# Antibody recognition of a CENP-V/GFA domain-containing protein

This site on a CENP-V/GFA domain-containing protein poses a problem of mixed chemistry. Arginines on its strands lie close to acidic loops, with aromatic and aliphatic side chains among them. A binder must cover the nonpolar surface while compensating the charges that it shields from water.

Target sequence: MVTRIARCRCGQLSATCTGDPVRVSVCHCRGCRRLTGGAFSAQARFPAEAVTLAGAFQTWERVGDSGRRAWFRWCPNCGATVMFVNEGYEDMPAIPIGAFADDDAPTPTLSIFEASKLPWVAVAGEGIEHFA

Starting antibody Fv: VH: QVQLVQSGAEVKKPGSSVKVSCKASGGTYSNFRISWVRQAPGQGLEYLGWIILNSGTTKYNEKFKGRVTITADKSTSTAYMELSSLRSEDTAVYYCARDDKTGTGSSPMAYWGQGTMVTVSS VL: DVVMTQSPLSLPVTLGQPASISCRSSQSLEPFALIALLYWFQQRPGQSPRRLIYKVSNRDSGVPDRFSGSGSGTDFTLKISRVEAEDVGVYYCMQDTHDPRTFGQGTKLEIK

Here is the predicted structure of the unmutated complex.
Amino acid sequence: MVTRIARCRCGQLSATCTGDPVRVSVCHCRGCRRLTGGAFSAQARFPAEAVTLAGAFQTWERVGDSGRRAWFRWCPNCGATVMFVNEGYEDMPAIPIGAFADDDAPTPTLSIFEASKLPWVAVAGEGIEHFA
Amino acid sequence: QVQLVQSGAEVKKPGSSVKVSCKASGGTYSNFRISWVRQAPGQGLEYLGWIILNSGTTKYNEKFKGRVTITADKSTSTAYMELSSLRSEDTAVYYCARDDKTGTGSSPMAYWGQGTMVTVSS
Amino acid sequence: DVVMTQSPLSLPVTLGQPASISCRSSQSLEPFALIALLYWFQQRPGQSPRRLIYKVSNRDSGVPDRFSGSGSGTDFTLKISRVEAEDVGVYYCMQDTHDPRTFGQGTKLEIK
Repeated sequence: MVTRIARCRCGQLSATCTGDPVRVSVCHCRGCRRLTGGAFSAQARFPAEAVTLAGAFQTWERVGDSGRRAWFRWCPNCGATVMFVNEGYEDMPAIPIGAFADDDAPTPTLSIFEASKLPWVAVAGEGIEHFA
Repeated sequence: QVQLVQSGAEVKKPGSSVKVSCKASGGTYSNFRISWVRQAPGQGLEYLGWIILNSGTTKYNEKFKGRVTITADKSTSTAYMELSSLRSEDTAVYYCARDDKTGTGSSPMAYWGQGTMVTVSS
Repeated sequence: DVVMTQSPLSLPVTLGQPASISCRSSQSLEPFALIALLYWFQQRPGQSPRRLIYKVSNRDSGVPDRFSGSGSGTDFTLKISRVEAEDVGVYYCMQDTHDPRTFGQGTKLEIK
């Protein structure tokens, strides 16, 4: 059984994830780009029982364009988000894949909202489904 | 436990407005959503919109074209639904419903008010 | 808007016999392999609706285990393994995967 550990920048907040993710995606929507401050977001979702948080965190609530809420768990010492949960899908928390420190970060199988993708970005890899 | 108590029945003339209240009490979950649903006599359920009580954020069913306004007073845990430009087809029982917080998160329309009959007649 | 279609609309059932109610959506309720946000409600005569099932198959607290939900994609089912007199009423499915939330037209369960 594979175990991966996602960490904030300072290391005090972590998420230990056991087993394979149920979904790994890249999202190009404007909300995700603003949320991360990057060209896209990339996250792996695991069953809630497979994820254990350790360390201190604060929670920030966001209401998305659809009206669905999301709750972000972030490190009060360094500001990095380690996990977030979407309303309706609280049983499969999401882990930003960049928070996995080692080369074993999960690889995406979905690239969604590519109609909003920055023109210089390409999501490469075998088996990736691309959606507009 | 969680209770939703709605304001009493109303009889209105076409072209007027109605404002129905829904007071929530009980339970330990304070960041909840109140949804509004109506049911015309002998008919099914029709979604109108919702409000998140703490933030005041709303979303409406576009079918009502701005005739519906949903507001809240979080100090009293009360949501309000106002329907304007009433027509005879707006005759219905109006329900409020509240989300529940389960062990895995929020889940919609777990608790329902008793309903408020609104009759629109000339 | 996503159209939710229930069948049958009228369901006469003999006490003690099973009942099955179908709910079909005009769009998949499982975008990108996420579980459907599909719910079942019961409305007994003269009462407010009561939620029975959340997220396809999870029974609410206090709901008898003779009620079960199943389905995926666009096709969902509520089953009652043995109908009792207290089960008389109208049953509605509702989806919350797509905005706005939409209900099925209802299935009236009656005892023969």

Every structure and every effect on binding described here comes from computation rather than experiment. The prefixes H: and L: mark the binder's heavy and light chains, and unprefixed residues belong to the target. Numbering is sequential along each chain. Each variant is built on and compared with the working design, the best one up to that point.

## CDR-H3 at the acidic loop

The H:S106Y variant is predicted to gain affinity. H:Ser106, in CDR-H3, makes a backbone hydrogen bond to Glu90, and tyrosine keeps it while also resting against Trp71. The added aromatic contact probably outweighs a hydrogen bond lost elsewhere, between H:Asn31 and Glu61. This variant becomes the working design.

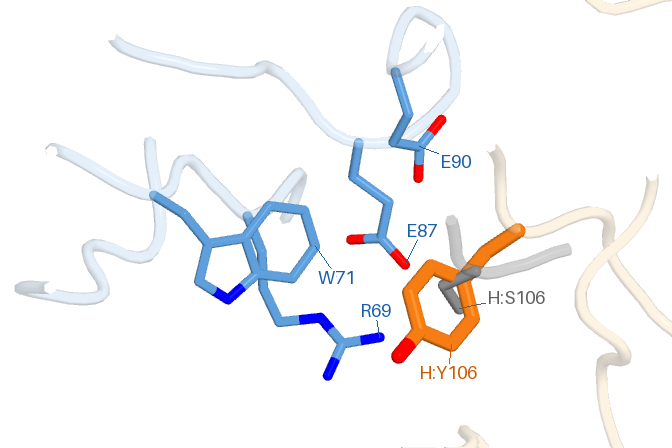
H:S106Y is shown with the old side chain in gray, the new one in orange, and target Arg69, Trp71, Glu87 and Glu90 in blue. Only one of the repeated predictions is pictured each time, with dashes for its possible hydrogen bonds; the text follows the consensus of the predictions, so the two can differ.

## Polar contacts and the CDR-L1 face

If the working design receives H:R33Y/H:K59Y/L:F32R, it is expected to bind far less strongly. Beforehand, H:Arg33 in CDR-H1 forms a salt bridge with Glu87, H:Lys59 in CDR-H2 bonds to the Asp65 backbone, and L:Phe32 in CDR-L1 covers Ile112, Phe113 and Phe131. The variant cannot be placed reliably on the target, so its contacts are unknown and no single mutation can be blamed. It is set aside.

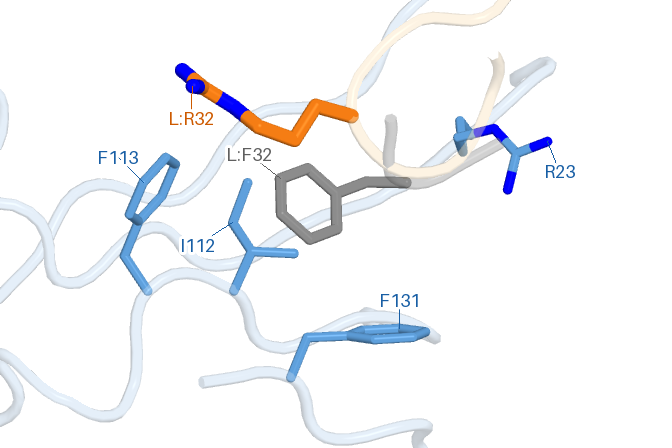
L:F32R is shown with target Arg23, Ile112, Phe113 and Phe131.

Following L:F32Y/L:I35W/L:K55H, predicted binding is sharply reduced. Besides adding a hydroxyl to L:Phe32, these mutations replace L:Ile35, which lies against Tyr89, and L:Lys55 in CDR-L2, which bonds to the Gly88 backbone. Tryptophan may be too bulky or histidine too short, but there is no trustworthy model of the complex to check either idea. None is kept.

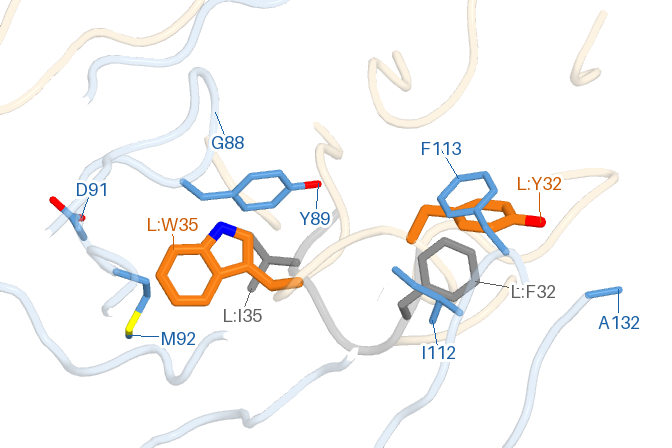
L:F32Y/L:I35W is shown with target Gly88, Tyr89, Met92, Ile112 and Phe113.

L:I35P is flagged as a predicted affinity gain. Proline preserves the isoleucine's backbone hydrogen bond and side-chain contact with Tyr89, and it also reaches Met92. The benefit may come from this wider nonpolar contact, or from the ring stiffening CDR-L1 in a suitable shape. The mutation joins the working design.

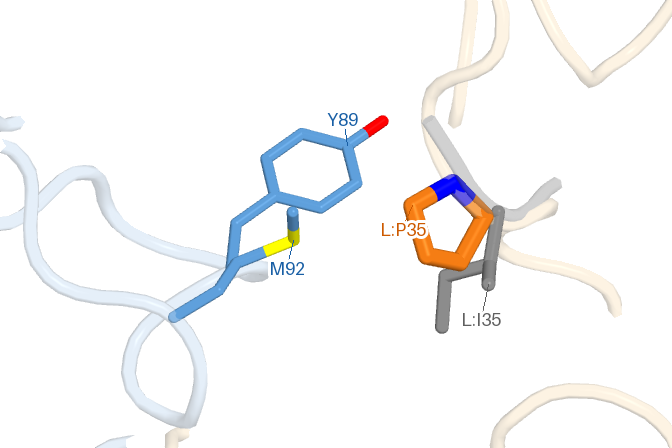
L:I35P is shown with target Tyr89 and Met92.

## Around the target loop from Glu87 to Asp91

The H:G105K/H:Y106R/L:D99E variant is predicted to lose affinity. Where glycine only grazes Glu90, H:Lys105 forms a salt bridge with Asp91. However, H:Arg106 gives up the tyrosine's contact with Glu87 and brings a positive charge near Arg69, while L:Glu99 in CDR-L3 loses most of the aspartate's contact with Ser66. Repulsion and looser packing plausibly cost more than the new ion pair returns, and the variant is dropped.

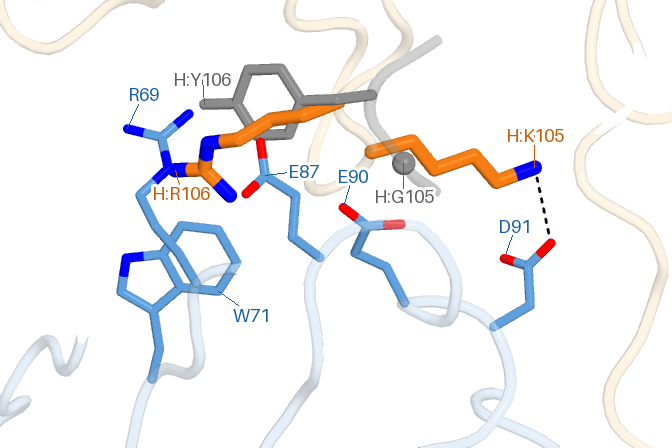
H:G105K/H:Y106R is shown with target Arg69, Trp71, Glu87, Glu90 and Asp91.

If H:T104S is introduced, the antibody is expected to bind about as strongly as before. This CDR-H3 threonine sits against Asp91, whereas serine, lacking the methyl group, only brushes Glu90 and Asp91. That contact seems to contribute little. The working design keeps threonine.

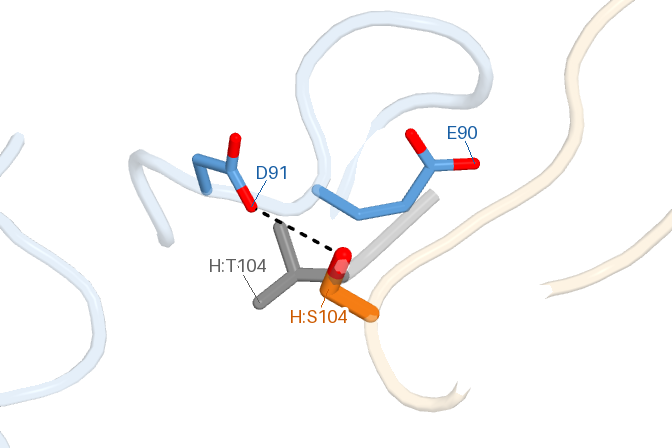
H:T104S is shown with target Glu90 and Asp91.

Following L:L37F, modelled binding falls steeply. The CDR-L1 leucine fits against Gly88 and Tyr89, and phenylalanine touches both while extending to Arg68. Elsewhere, L:Lys55 loses a salt bridge with Glu90 and H:Lys59 loses contact with Ser66. Losses on both chains suggest that the larger, rigid ring disturbs how the antibody is seated. Leucine stays.

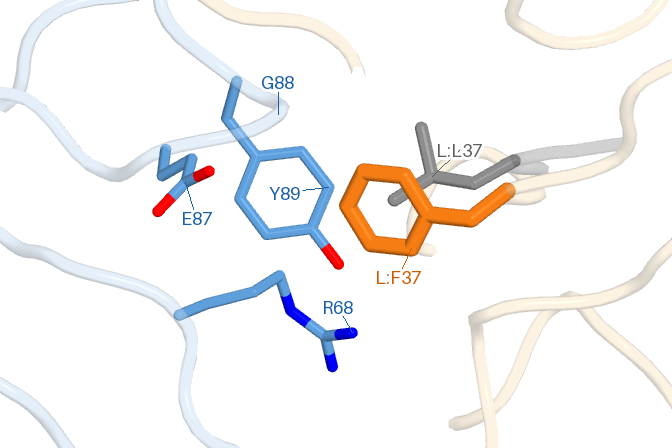
L:L37F is shown with target Arg68, Glu87, Gly88 and Tyr89.

H:W50Y/H:T104R/H:Y106N is flagged for a predicted loss of affinity. In CDR-H2, the tryptophan's packing against Gly67 gives way to a hydrogen bond from tyrosine to that residue's backbone. H:Arg104 gains a salt bridge with Asp91, but L:Lys55 loses its own with Glu90. H:Asn106 keeps the backbone bond to Glu90 without covering Trp71 or Glu87. The new polar contacts apparently do not repay these losses, and the working design is unchanged.

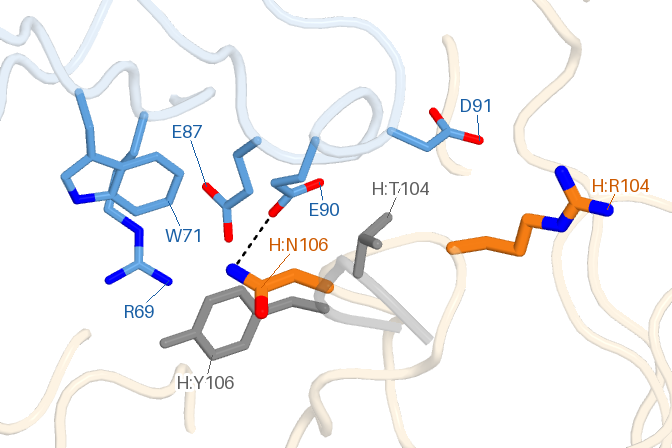
H:T104R/H:Y106N is shown with target Trp71, Glu87, Glu90 and Asp91.

## CDR-H1, CDR-H3 and the light-chain rim

The H:N31Q variant is predicted to keep roughly the affinity of the working design. Both amide residues bond to Arg69 through the CDR-H1 backbone, which probably explains why an extra methylene makes so little difference. Asparagine is retained.

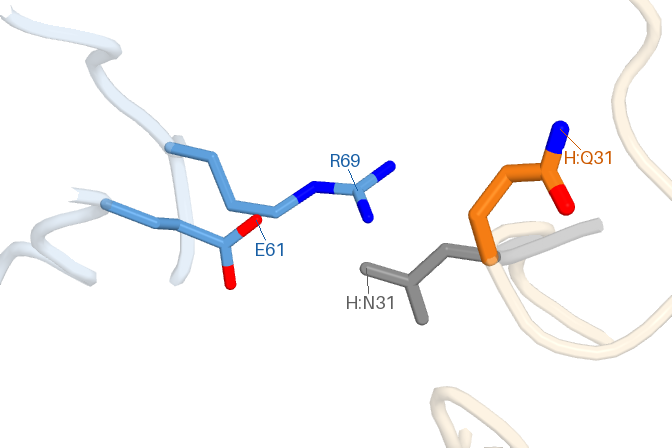
H:N31Q is shown with target Glu61 and Arg69.

If the binder carries H:G105S/H:Y106S/L:A33R, it is expected to bind more strongly. L:Ala33 in CDR-L1 has no lasting contact with the target, but arginine lies against Glu129 and forms a salt bridge with it. H:Ser106 gives up Trp71 and Glu87 while contacting and hydrogen-bonding to Glu90, and H:Ser105 finds no consistent partner. Elsewhere, H:Asn31 regains its bond to Glu61, H:Ile52 meets Val63, and the L:Lys55 salt bridge moves from Glu90 to Asp91.

The Glu129 pairing is an attractive explanation, since tyrosine outranks serine at H:106 when compared alone in the starting design, but no variant isolates it. All three mutations enter the working design.

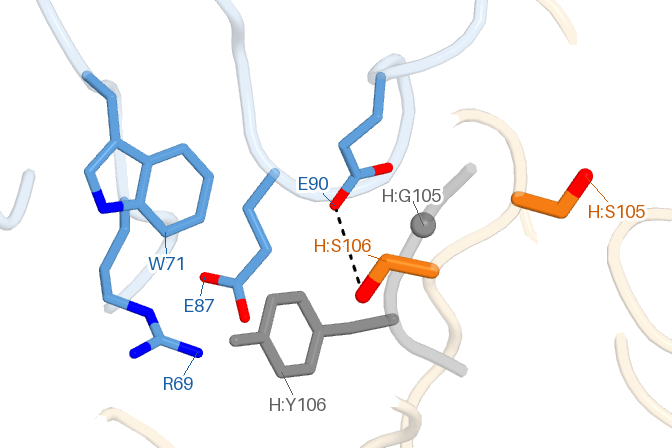
H:G105S/H:Y106S is shown with target Arg69, Trp71, Glu87 and Glu90.

Following H:R33T, computed binding is reduced. The heavy-chain arginine pairs with Glu87 and bonds to the Gly67 backbone, whereas the short threonine manages only a glancing contact with Arg69. Those interactions appear to be worth the cost of placing a positive charge near Arg69, and arginine is kept.

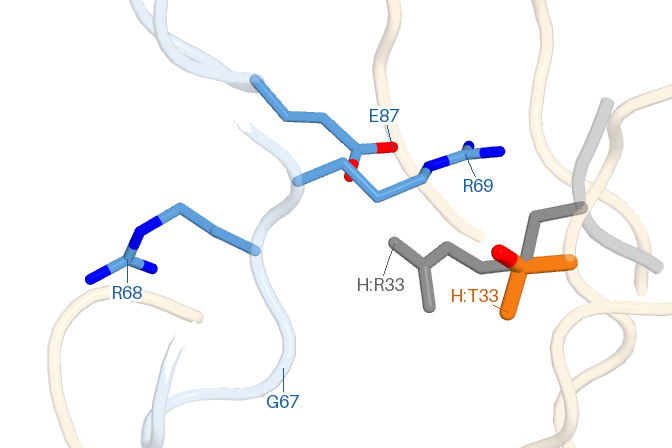
H:R33T is shown with target Gly67, Arg68, Arg69 and Glu87.

H:T104Y/L:R33D/L:L34V is flagged for a large predicted loss of affinity. L:Asp33 turns attraction to Glu129 into an encounter between negative charges. L:Val34 still meets Tyr89 but lacks the leucine's contact with Arg23. H:Tyr104 lies against Thr59 and Trp71, whereas threonine skims Glu90 and Asp91, and L:Lys55 loses its salt bridge with Asp91. Charge reversal is a likely contributor, though it cannot be separated from the other changes. The variant is discarded.

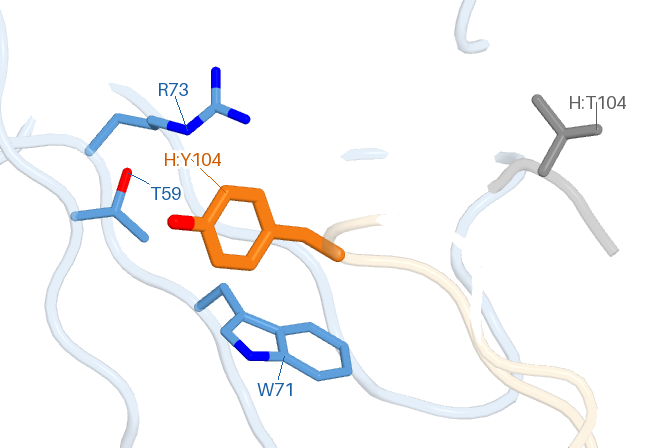
H:T104Y is shown with target Thr59, Trp71 and Arg73, with the previous binder superimposed on the new pose.

The H:N31D/H:R33Q/L:H98F variant is predicted to lose a great deal of affinity. H:Asp31 gains a salt bridge with Arg69, but its charge now sits near Glu61, the asparagine's hydrogen-bond partner. H:Gln33 loses the bonds to Glu87 and Gly67, as threonine does, which probably explains part of the decline. Neither histidine nor phenylalanine at L:98 in CDR-L3 engages the target consistently. These mutations are not carried forward.

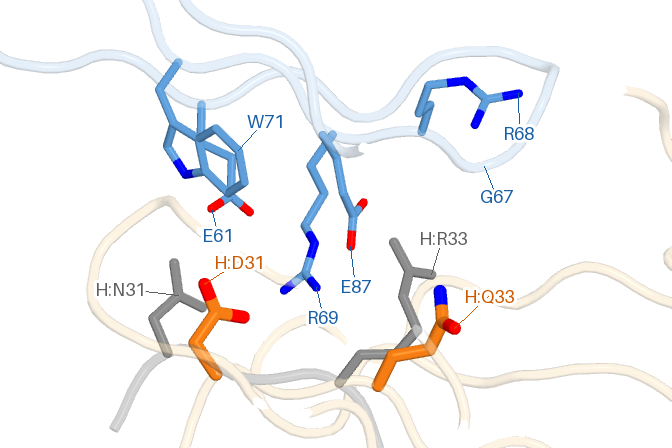
H:N31D/H:R33Q is shown with target Glu61, Gly67, Arg69 and Glu87.

## The nonpolar patch beside Arg23

If L:F32Y is made alone, the antibody is expected to bind about as strongly as the working design. Tyrosine reproduces the phenylalanine's backbone bond to Arg23 and its contacts with Ile112, Phe113 and Phe131. This tolerance suggests that the loss with L:F32Y/L:I35W/L:K55H owes more to the other two mutations, although the background differs. Phenylalanine stays.

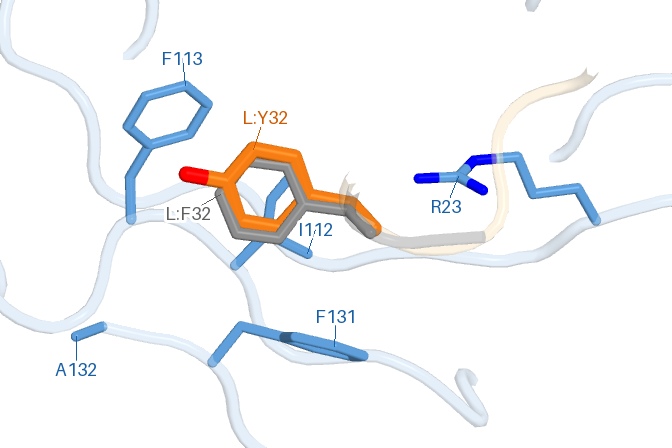
L:F32Y is shown with target Arg23, Ile112, Phe113 and Phe131.

Following L:F32S, predicted binding is essentially unaltered. Serine loses Phe113 but still touches Ile112 and Phe131, keeps the backbone bond to Arg23, and adds a side-chain hydrogen bond to that arginine. The polar gain may offset the smaller nonpolar surface. The mutation is not adopted.

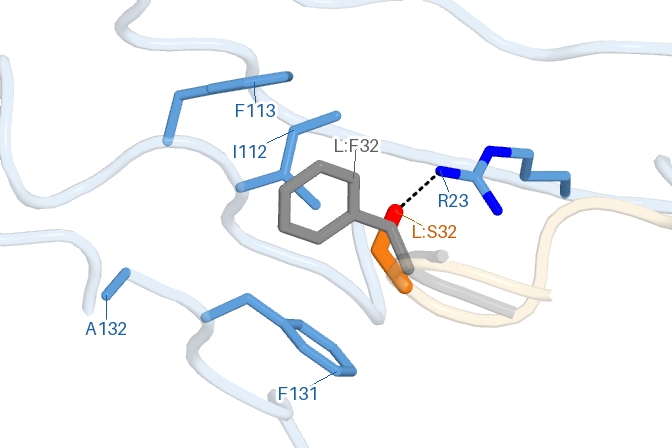
L:F32S is shown with target Arg23, Ile112, Phe113 and Phe131.

## The whole interface

The best design of the series is the one produced by H:G105S/H:Y106S/L:A33R. Because H:106 returns to serine, it differs from the start only by H:G105S/L:A33R/L:I35P. Its predicted binding is far better than that of the starting design, and its interface is modelled with confidence.

Final antibody Fv: VH: QVQLVQSGAEVKKPGSSVKVSCKASGGTYSNFRISWVRQAPGQGLEYLGWIILNSGTTKYNEKFKGRVTITADKSTSTAYMELSSLRSEDTAVYYCARDDKTGTSSSPMAYWGQGTMVTVSS VL: DVVMTQSPLSLPVTLGQPASISCRSSQSLEPFRLPALLYWFQQRPGQSPRRLIYKVSNRDSGVPDRFSGSGSGTDFTLKISRVEAEDVGVYYCMQDTHDPRTFGQGTKLEIK

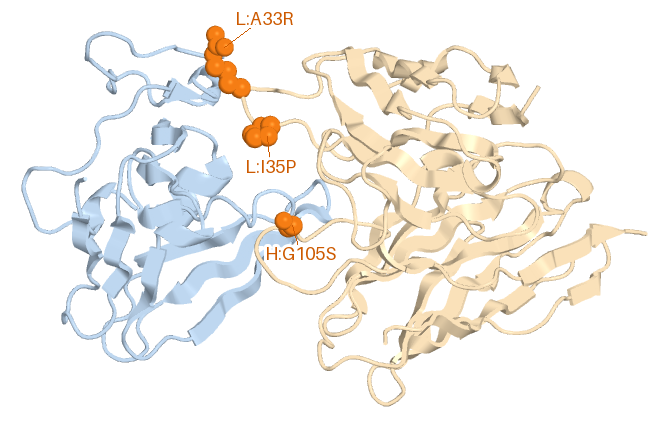
The final complex is shown with the target in pale blue, the binder in pale orange, and the side chains that differ from the start as orange spheres.

The predictions favor positive side chains facing the target's acidic loop residues: H:Arg33 at Glu87, L:Arg33 at Glu129, and L:Lys55 at Glu90 or Asp91. Of these, only H:Arg33 is tested by a single mutation. Around Tyr89 they favor compact nonpolar residues, particularly proline at L:35 and leucine at L:37, with L:Leu34 alongside. H:Asn31, H:Trp50, H:Ile52 and H:Lys59 hold the stretch from Glu61 to Arg69, though their individual contributions remain uncertain.

There is more latitude at L:32, which accepts phenylalanine, tyrosine or serine, and conservative changes are tolerated at H:31 and H:104. Tyrosine at H:106 helps on its own, yet the best combination has serine there. The predictions argue against an aromatic ring at L:37 and against removing the arginine at H:33. Less directly, they disfavor new like charges beside Glu129, Glu61 or Arg69, and new salt bridges that come at the expense of existing contacts.